Biochemist: An exposed leucine near the end of a helix marks this site on a bacterial glutathione peroxidase.

The target's sequence is: MSVYDFTVKTIRGEEKSMADYKGKVLLIVNTASKCGFTPQYKELQELYDEYKDKGFEVLAFPCNQFGQQEPGSESEIERFCQLNYGVTFPLFAKVDVNGANAHPLFVYLTEKAPGILGTKAIKWNFTKFLVDKNGNVVGRFAPQTKPSELKQEIEKLLNV

The starting nanobody's is: EVQLVESGGGLVQPGGSLTLSCAASGFDGILDFSAWYRQAPGKKRELVAGILTDGITSYMDSVKGRFTISRDNAKNSVYLQMNSLRAEDTAVYYCATFGPVRGVRTRVWGQGTLVTVSS

The two are predicted to dock like this:
Amino acid sequence: MSVYDFTVKTIRGEEKSMADYKGKVLLIVNTASKCGFTPQYKELQELYDEYKDKGFEVLAFPCNQFGQQEPGSESEIERFCQLNYGVTFPLFAKVDVNGANAHPLFVYLTEKAPGILGTKAIKWNFTKFLVDKNGNVVGRFAPQTKPSELKQEIEKLLNV
Amino acid sequence: EVQLVESGGGLVQPGGSLTLSCAASGFDGILDFSAWYRQAPGKKRELVAGILTDGITSYMDSVKGRFTISRDNAKNSVYLQMNSLRAEDTAVYYCATFGPVRGVRTRVWGQGTLVTVSS
């Protein structure tokens, strides 16, 4: 089983196989529009702009489980990201990332990259998972880790 | 071919006004959003104002009440009315538009237009 075995839904409601991202380095992030870390969308877009033509993707999954900081509809979320941060990387439908209704992709990500002290649960918005070109989960980063801090790891995985 | 052509930049006194224009061509359909960005010397490019297809707008805090973004769908054009200009507004201003290009949604940048606010 790999990252590529999962199906996700885009923010516009279309089903998408994760296998469509084969051969790319992926930064997978649970996001929110009303969080103190929401300004990280700016740096996520900057990483995407810099590396997208080298085989890099940012995959953002809105999630309302942390402080109810993503209460809006998918249309409202897409509009917010476009207007306030100029987001052009893929946005997905809102998901749960913890608990009985967690999306299978996030169950897999937390199994492969458990947090500190072996706890798998995601702790807050803007938790980041890094996936290599072969679909292996190679890193997990706390919300406090800014997207710009990941450039060297991303470049190593892109072999640039 | 997809093009964004900016115009309307120039030298203006503090407190003055300018209107920037951006003409878009070559997109296959309705644009998702358009925006003006700016880049001052030695700084990163920053989002100034955005506008969606339906006319909903957003502005960075420092320009609210002074700048107005608008669009003319018939001309496929986006405008930035800049009033009460300040020295800190000095920058190269870039139009950006996100929309379909041969079936793929793509962001396209213009070449930029210089705005200098100086007495």
């Amino acid at each position: 089983m790999s990252v590529y075995d999962f199906t996700v839904k885009t923010i516009r409601g279309e089903e998408k196989s994760m296998a469509d991202y084969k051969g790319k380095v992926l930064l997978i992030v649970n996001t929110a529009s009303k969080c103190g870390f929401t300004p990280q969308y700016k740096e996520l877009q900057e990483l995407y702009d810099e590396y997208k033509d080298k085989g890099f993707e940012v995959l953002a999954f809105p999630c309302n489980q942390f402080g109810q900081q993503e209460p809006g509809s998918e249309s409202e979320i897409e509009r917010f990201c476009q207007l306030n941060y100029g987001v052009t990387f893929p946005l997905f439908a809102k998901v749960d990332v913890n608990g009985a209704n967690a999306h299978p992709l996030f169950v897999y990500l937390t199994e492969k990259a458990p947090g500190i002290l072996g706890t798998k649960a995601i702790k807050w918005n803007f938790t980041k998972f890094l996936v290599d070109k072969n679909g292996n989960v190679v890193g997990r980063f706390a919300p406090q880790t800014k997207p710009s801090e990941l450039k060297q790891e991303i470049e190593k995985l892109l072999n640039v | 071919e997809v093009q964004l052509v900016e115009s309307g930049g120039g030298l203006v006194q503090p407190g003055g006004s300018l209107t920037l224009s951006c003409a878009a061509s070559g997109f296959d359909g309705i644009l998702d959003f358009s925006a003006w960005y700016r880049q001052a010397p030695g700084k990163k490019r920053e989002l100034v104002a955005g506008i969606l297809t339906d006319g909903i707008t957003s502005y960075m805090d420092s320009v609210k009440g002074r700048f107005t973004i608008s669009r003319d769908n018939a001309k496929n054009s986006v405008y930035l009315q800049m009033n009460s200009l300040r020295a800190e507004d000095t920058a190269v201003y870039y139009c950006a538009t996100f929309g379909p290009v041969r079936g793929v949604r793509t962001r396209v940048w213009g070449q930029g237009t210089l705005v200098t606010v100086s007495s």

How do they meet?

Structural biologist: Numbering each chain sequentially, without an antibody scheme, that leucine is target Leu83, and the binder's CDR2 lies against it. All structures and binding changes here are computed, not measured.

Biochemist: Does R105L+T106E make a better or a worse binder?

Structural biologist: A far worse one, by prediction. In CDR3, Arg105 starts near the like-charged target Arg12, while Thr106 has no stable contact. The variant cannot be placed reliably, so contacts don't explain the loss.

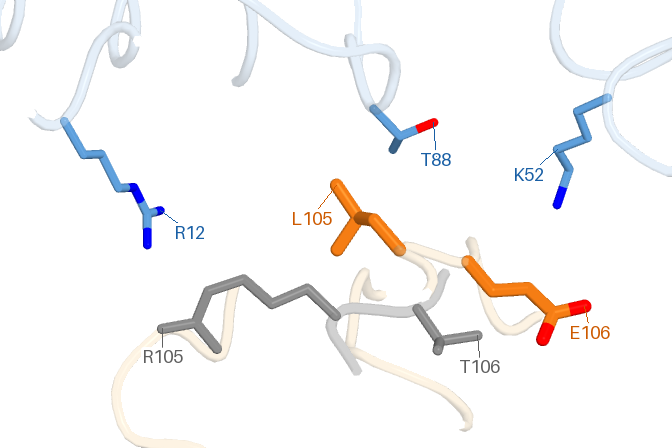
R105L+T106E on the earlier pose near target Arg12, Lys52 and Thr88, with old side chains gray, new ones orange and target residues blue. Throughout, dashed lines are the polar contacts of just the one model drawn; the discussion ignores those that don't recur across predictions.

Biochemist: Can F98I+R105L be regarded as beneficial?

Structural biologist: No, it is predicted to be very detrimental. It replaces Arg105 and CDR3's Phe98, which rests on target Thr88. Where the replacements sit is uncertain.

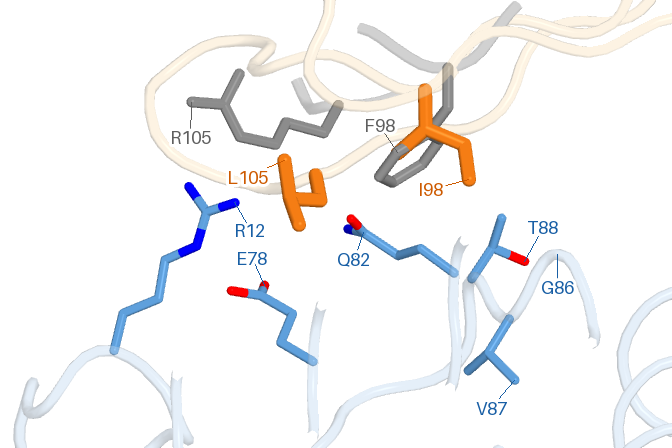
F98I+R105L near target Arg12, Gln82 and Thr88.

Biochemist: Does D32N+L52I impair binding?

Structural biologist: Yes, modelled binding is severely impaired, with no dependable arrangement. CDR1's Asp32 originally forms a salt bridge with target Arg12, and CDR2's Leu52 covers target Arg79 and Leu83. Either the lost charge or the altered branching could matter.

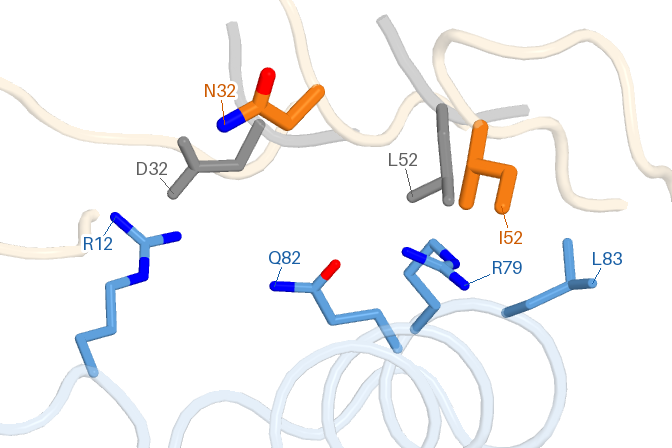
D32N+L52I near target Arg12, Arg79 and Leu83.

Biochemist: What happens to affinity with F98I+G99I?

Structural biologist: Predicted affinity rises sharply, making this the best design so far. Ile98 keeps target Thr88 and adds Gly86. Binder Arg105 gains a hydrogen bond to target Gln82 and takes over Thr88 from binder Arg107, although binder Asp32 loses its salt bridge. Position 99 has no lasting contact either way. Replacing its glycine may stiffen CDR3, but neither edit is isolated.

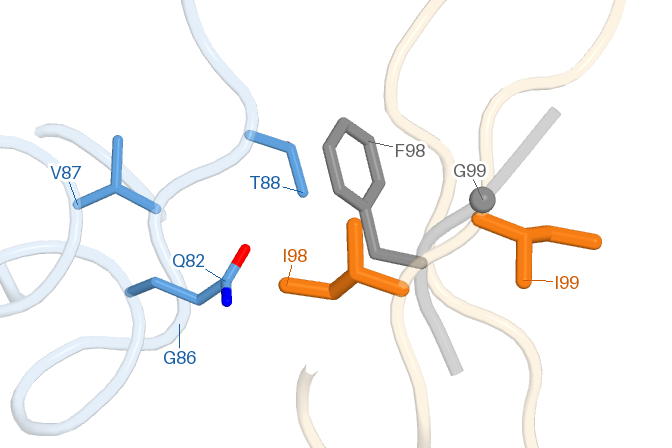
F98I+G99I near target Gln82, Gly86 and Thr88.

Biochemist: Could F33R+R105S cost that design some grip?

Structural biologist: Yes, the predicted grip loosens greatly. CDR1's Phe33 lies against target Gln82 and Leu83, and Arg105 reaches target Gln82 and Thr88. Replacing both may remove too much support, though the new geometry is unresolved.

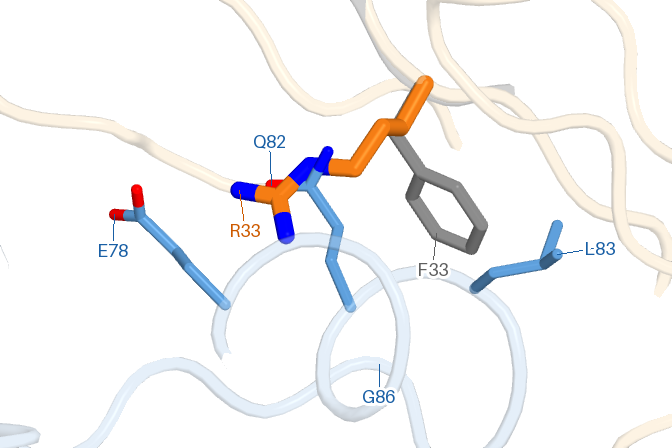
F33R on the earlier pose near target Gln82 and Leu83.

Biochemist: Is the binder better or worse with S58F+R105L?

Structural biologist: Much worse in the model, with no trustworthy placement. CDR2's small Ser58 fits against target Leu83, where a ring may be too bulky. Leucine also cannot supply Arg105's hydrogen bond to target Gln82.

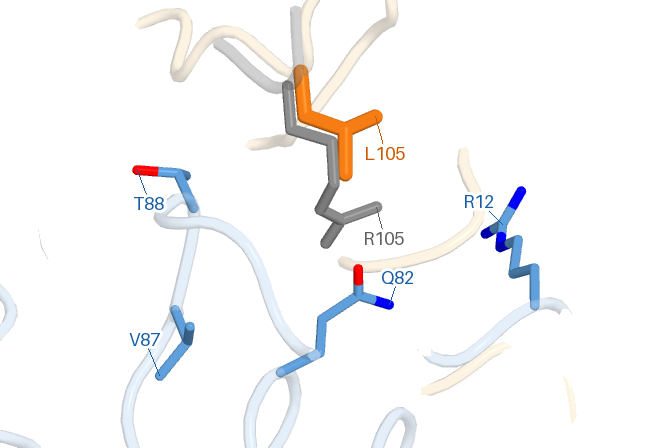
R105L on the earlier pose near target Arg12, Gln82 and Thr88.

Biochemist: Does F33L+S58A benefit engagement of the target?

Structural biologist: No, the computed effect is strongly detrimental. Both original residues touch target Leu83. Losing a ring and a hydroxyl may weaken that patch, but no reliable structure confirms it.

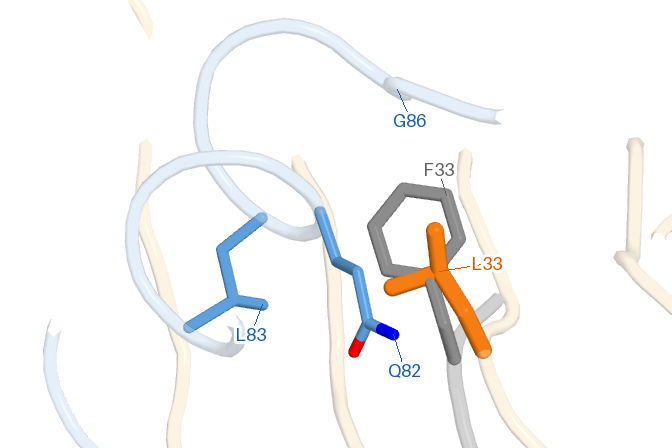
F33L near target Gln82, Leu83 and Gly86.

Biochemist: Is binding impaired by L52F+V104I?

Structural biologist: Yes, predicted binding is impaired. Phe52 keeps target Arg79 and Leu83 and adds Gln82, while CDR3's Ile104 newly grazes target Tyr48 and Lys52. The binder shifts, however. Its Asp32 regains target Arg12 and its Ile56 meets Arg79, but its framework leaves target Glu46 and Tyr85, and its Ile98 leaves Gly86. Those losses may outweigh the gains.

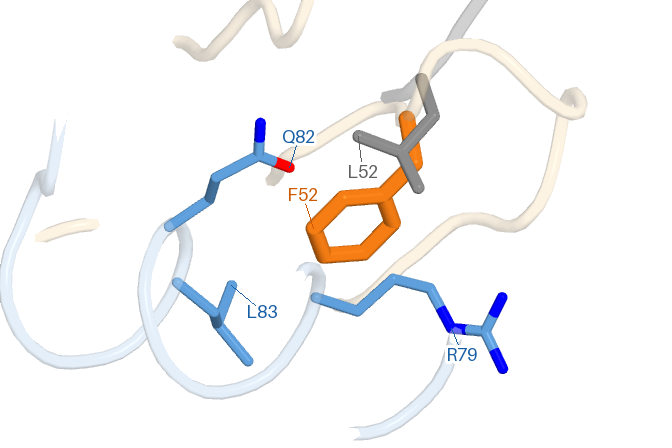
L52F near target Arg79, Gln82 and Leu83, with the old binder on the new pose.

Biochemist: How does affinity respond to F33T+I98L?

Structural biologist: Predicted affinity falls steeply. The edits disturb Phe33's seat on target Gln82 and Leu83, and Ile98's on target Gly86 and Thr88. Without a credible new complex, the cause stays open.

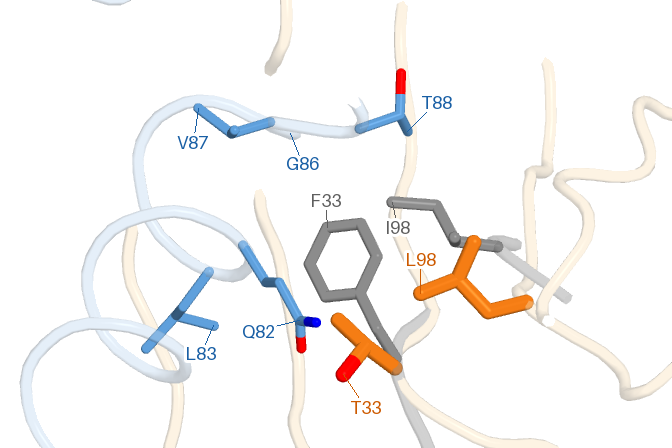
F33T+I98L near target Gln82, Leu83, Gly86 and Thr88.

Biochemist: Could T53S+R105L loosen the grip?

Structural biologist: No, the modelled grip tightens, and this becomes the best design so far. CDR2's position 53 has no persistent contact before or after. Leu105 stays on target Thr88, giving up the hydrogen bond to target Gln82 but removing a positive charge beside target Arg12. That relief may help, yet R105L loses in its other pairings, so context seems important.

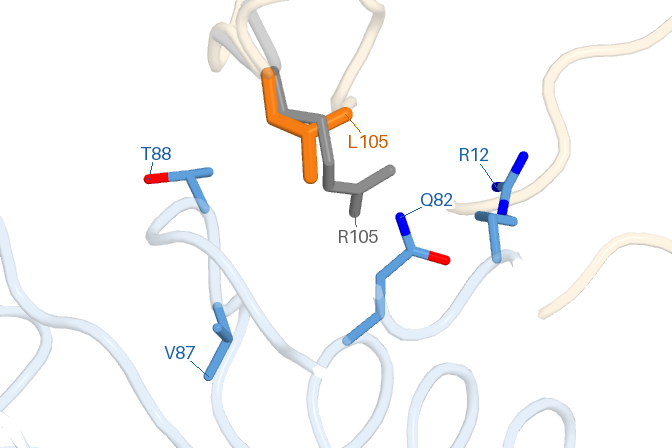
R105L near target Arg12, Gln82 and Thr88.

Biochemist: Does adding F33T+L105K give a better or a worse binder?

Structural biologist: A far worse one, as computed. Thr33 hydrogen-bonds to target Gln82 but drops phenylalanine's contacts with target Leu83 and Gly86. Lys105 leaves target Thr88 for a salt bridge with Glu78. The polar gains apparently fail to repay the lost packing.

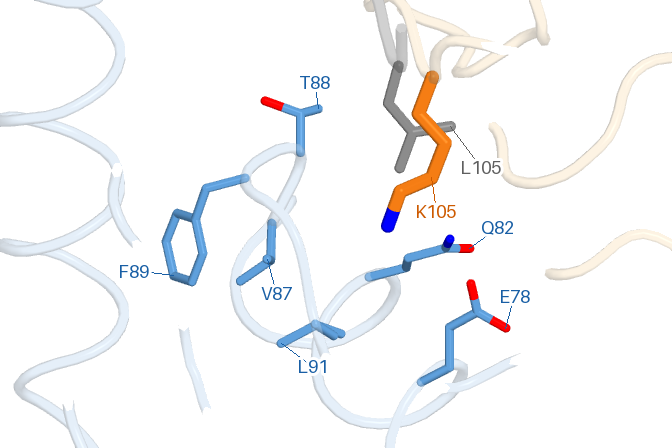
L105K near target Glu78, Gln82 and Thr88.

Biochemist: Can I56V+I98N be called beneficial?

Structural biologist: No, it is predicted to be inconsequential, and is not kept. CDR2's Ile56 brushes target Arg79 and Leu83, and valine only the latter. Asn98 trades packing against target Gly86 and Thr88 for a hydrogen bond to Gln82, which binder Leu105 now touches too. Binder Arg107 loses its salt bridge with target Asp49. These changes may cancel.

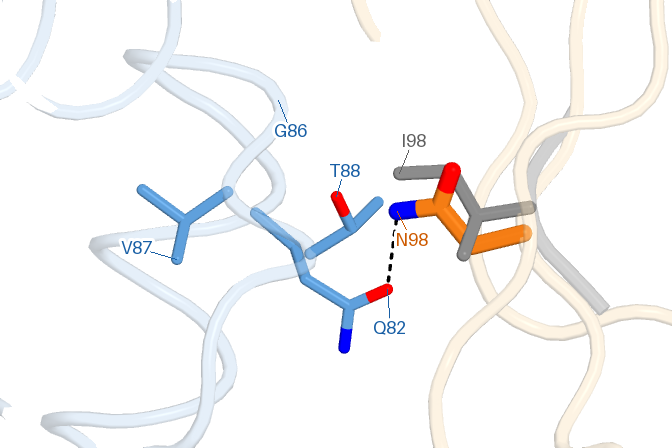
I98N near target Gln82, Gly86 and Thr88.

Biochemist: Does F33R+L105K impair binding?

Structural biologist: Yes, heavily, in the prediction. Arg33 replaces ring packing against target Gln82 and Leu83 with hydrogen bonds to their backbone, and Lys105 retains target Thr88. Framework contacts with target Glu46 and Tyr85 disappear. Extra positive charge may also suit this arginine-bearing site poorly.

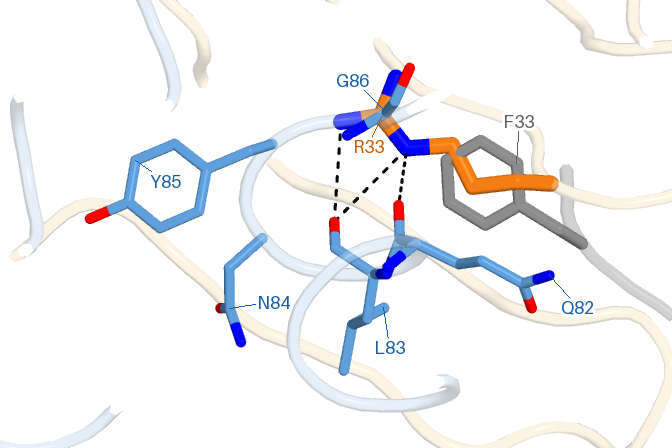
F33R near target Gln82, Leu83 and Gly86.

Biochemist: What does G50I+R107Q do to affinity?

Structural biologist: Expected affinity falls a long way, and the placement becomes uncertain. CDR2's Gly50 skims target Leu83, perhaps leaving no room for isoleucine. CDR3's Arg107 engages target Asp49 and the Gly86 backbone, and glutamine is shorter and uncharged.

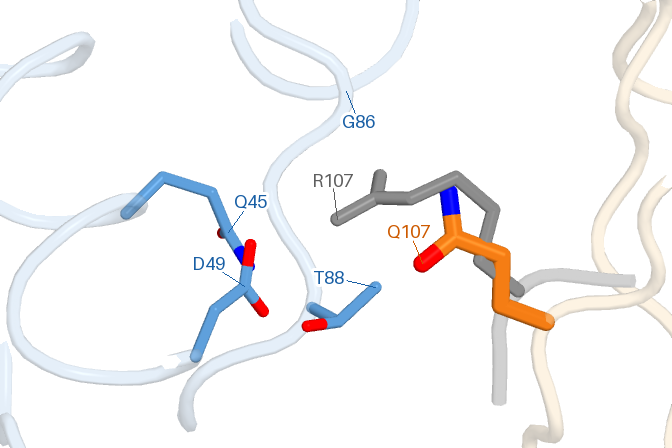
R107Q on the earlier pose near target Asp49 and Gly86.

Biochemist: Could F33V+T106E cost some grip?

Structural biologist: No, the predicted grip tightens, and both edits stay. Val33 keeps target Gln82 while releasing Leu83 and Gly86, and binder Ile98 now reaches Gln82 too. Glu106 gains a faint contact with target Lys52, possibly a charge attraction, while binder Arg107 loses target Asp49. The contacts only partly explain the gain.

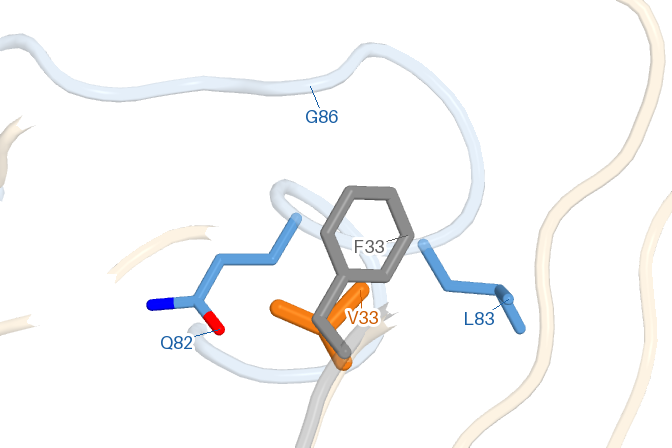
F33V near target Gln82, Leu83 and Gly86.

Biochemist: Which design is best overall?

Structural biologist: The one carrying F33V+T53S+F98I+G99I+R105L+T106E, predicted to bind far better than the start.

Its sequence is: EVQLVESGGGLVQPGGSLTLSCAASGFDGILDVSAWYRQAPGKKRELVAGILSDGITSYMDSVKGRFTISRDNAKNSVYLQMNSLRAEDTAVYYCATIIPVRGVLERVWGQGTLVTVSS

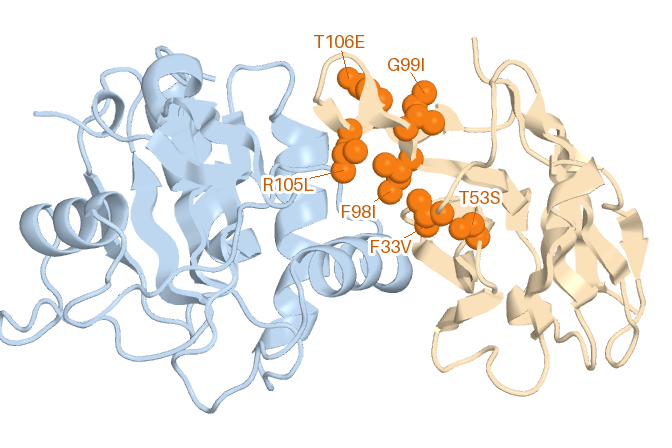
The final complex, with the target pale blue, the binder pale orange and side chains differing from the start as orange spheres.

Biochemist: What does this target want from a binder?

Structural biologist: The predictions favor aliphatic side chains at the centre: binder Val33, Leu52, Ile98 and Leu105 over target Arg79, Gln82, Leu83, Gly86 and Thr88, although asparagine at 98 appears tolerated. The binder's small Ser58 sits against target Leu83 and hydrogen-bonds to Asn84, while framework Leu47 covers target Tyr85. Around them, binder Asp32 and Asp54 pair with target Arg79, binder Lys44 pairs with target Glu46, and binder Arg107 hydrogen-bonds to the target's Gly86 backbone.

They disfavor added bulk at binder positions 50, 52 and 58, arginine or threonine at 33, lysine at 105 and glutamine at 107. Because the edits come in pairs, each single-position preference remains an inference.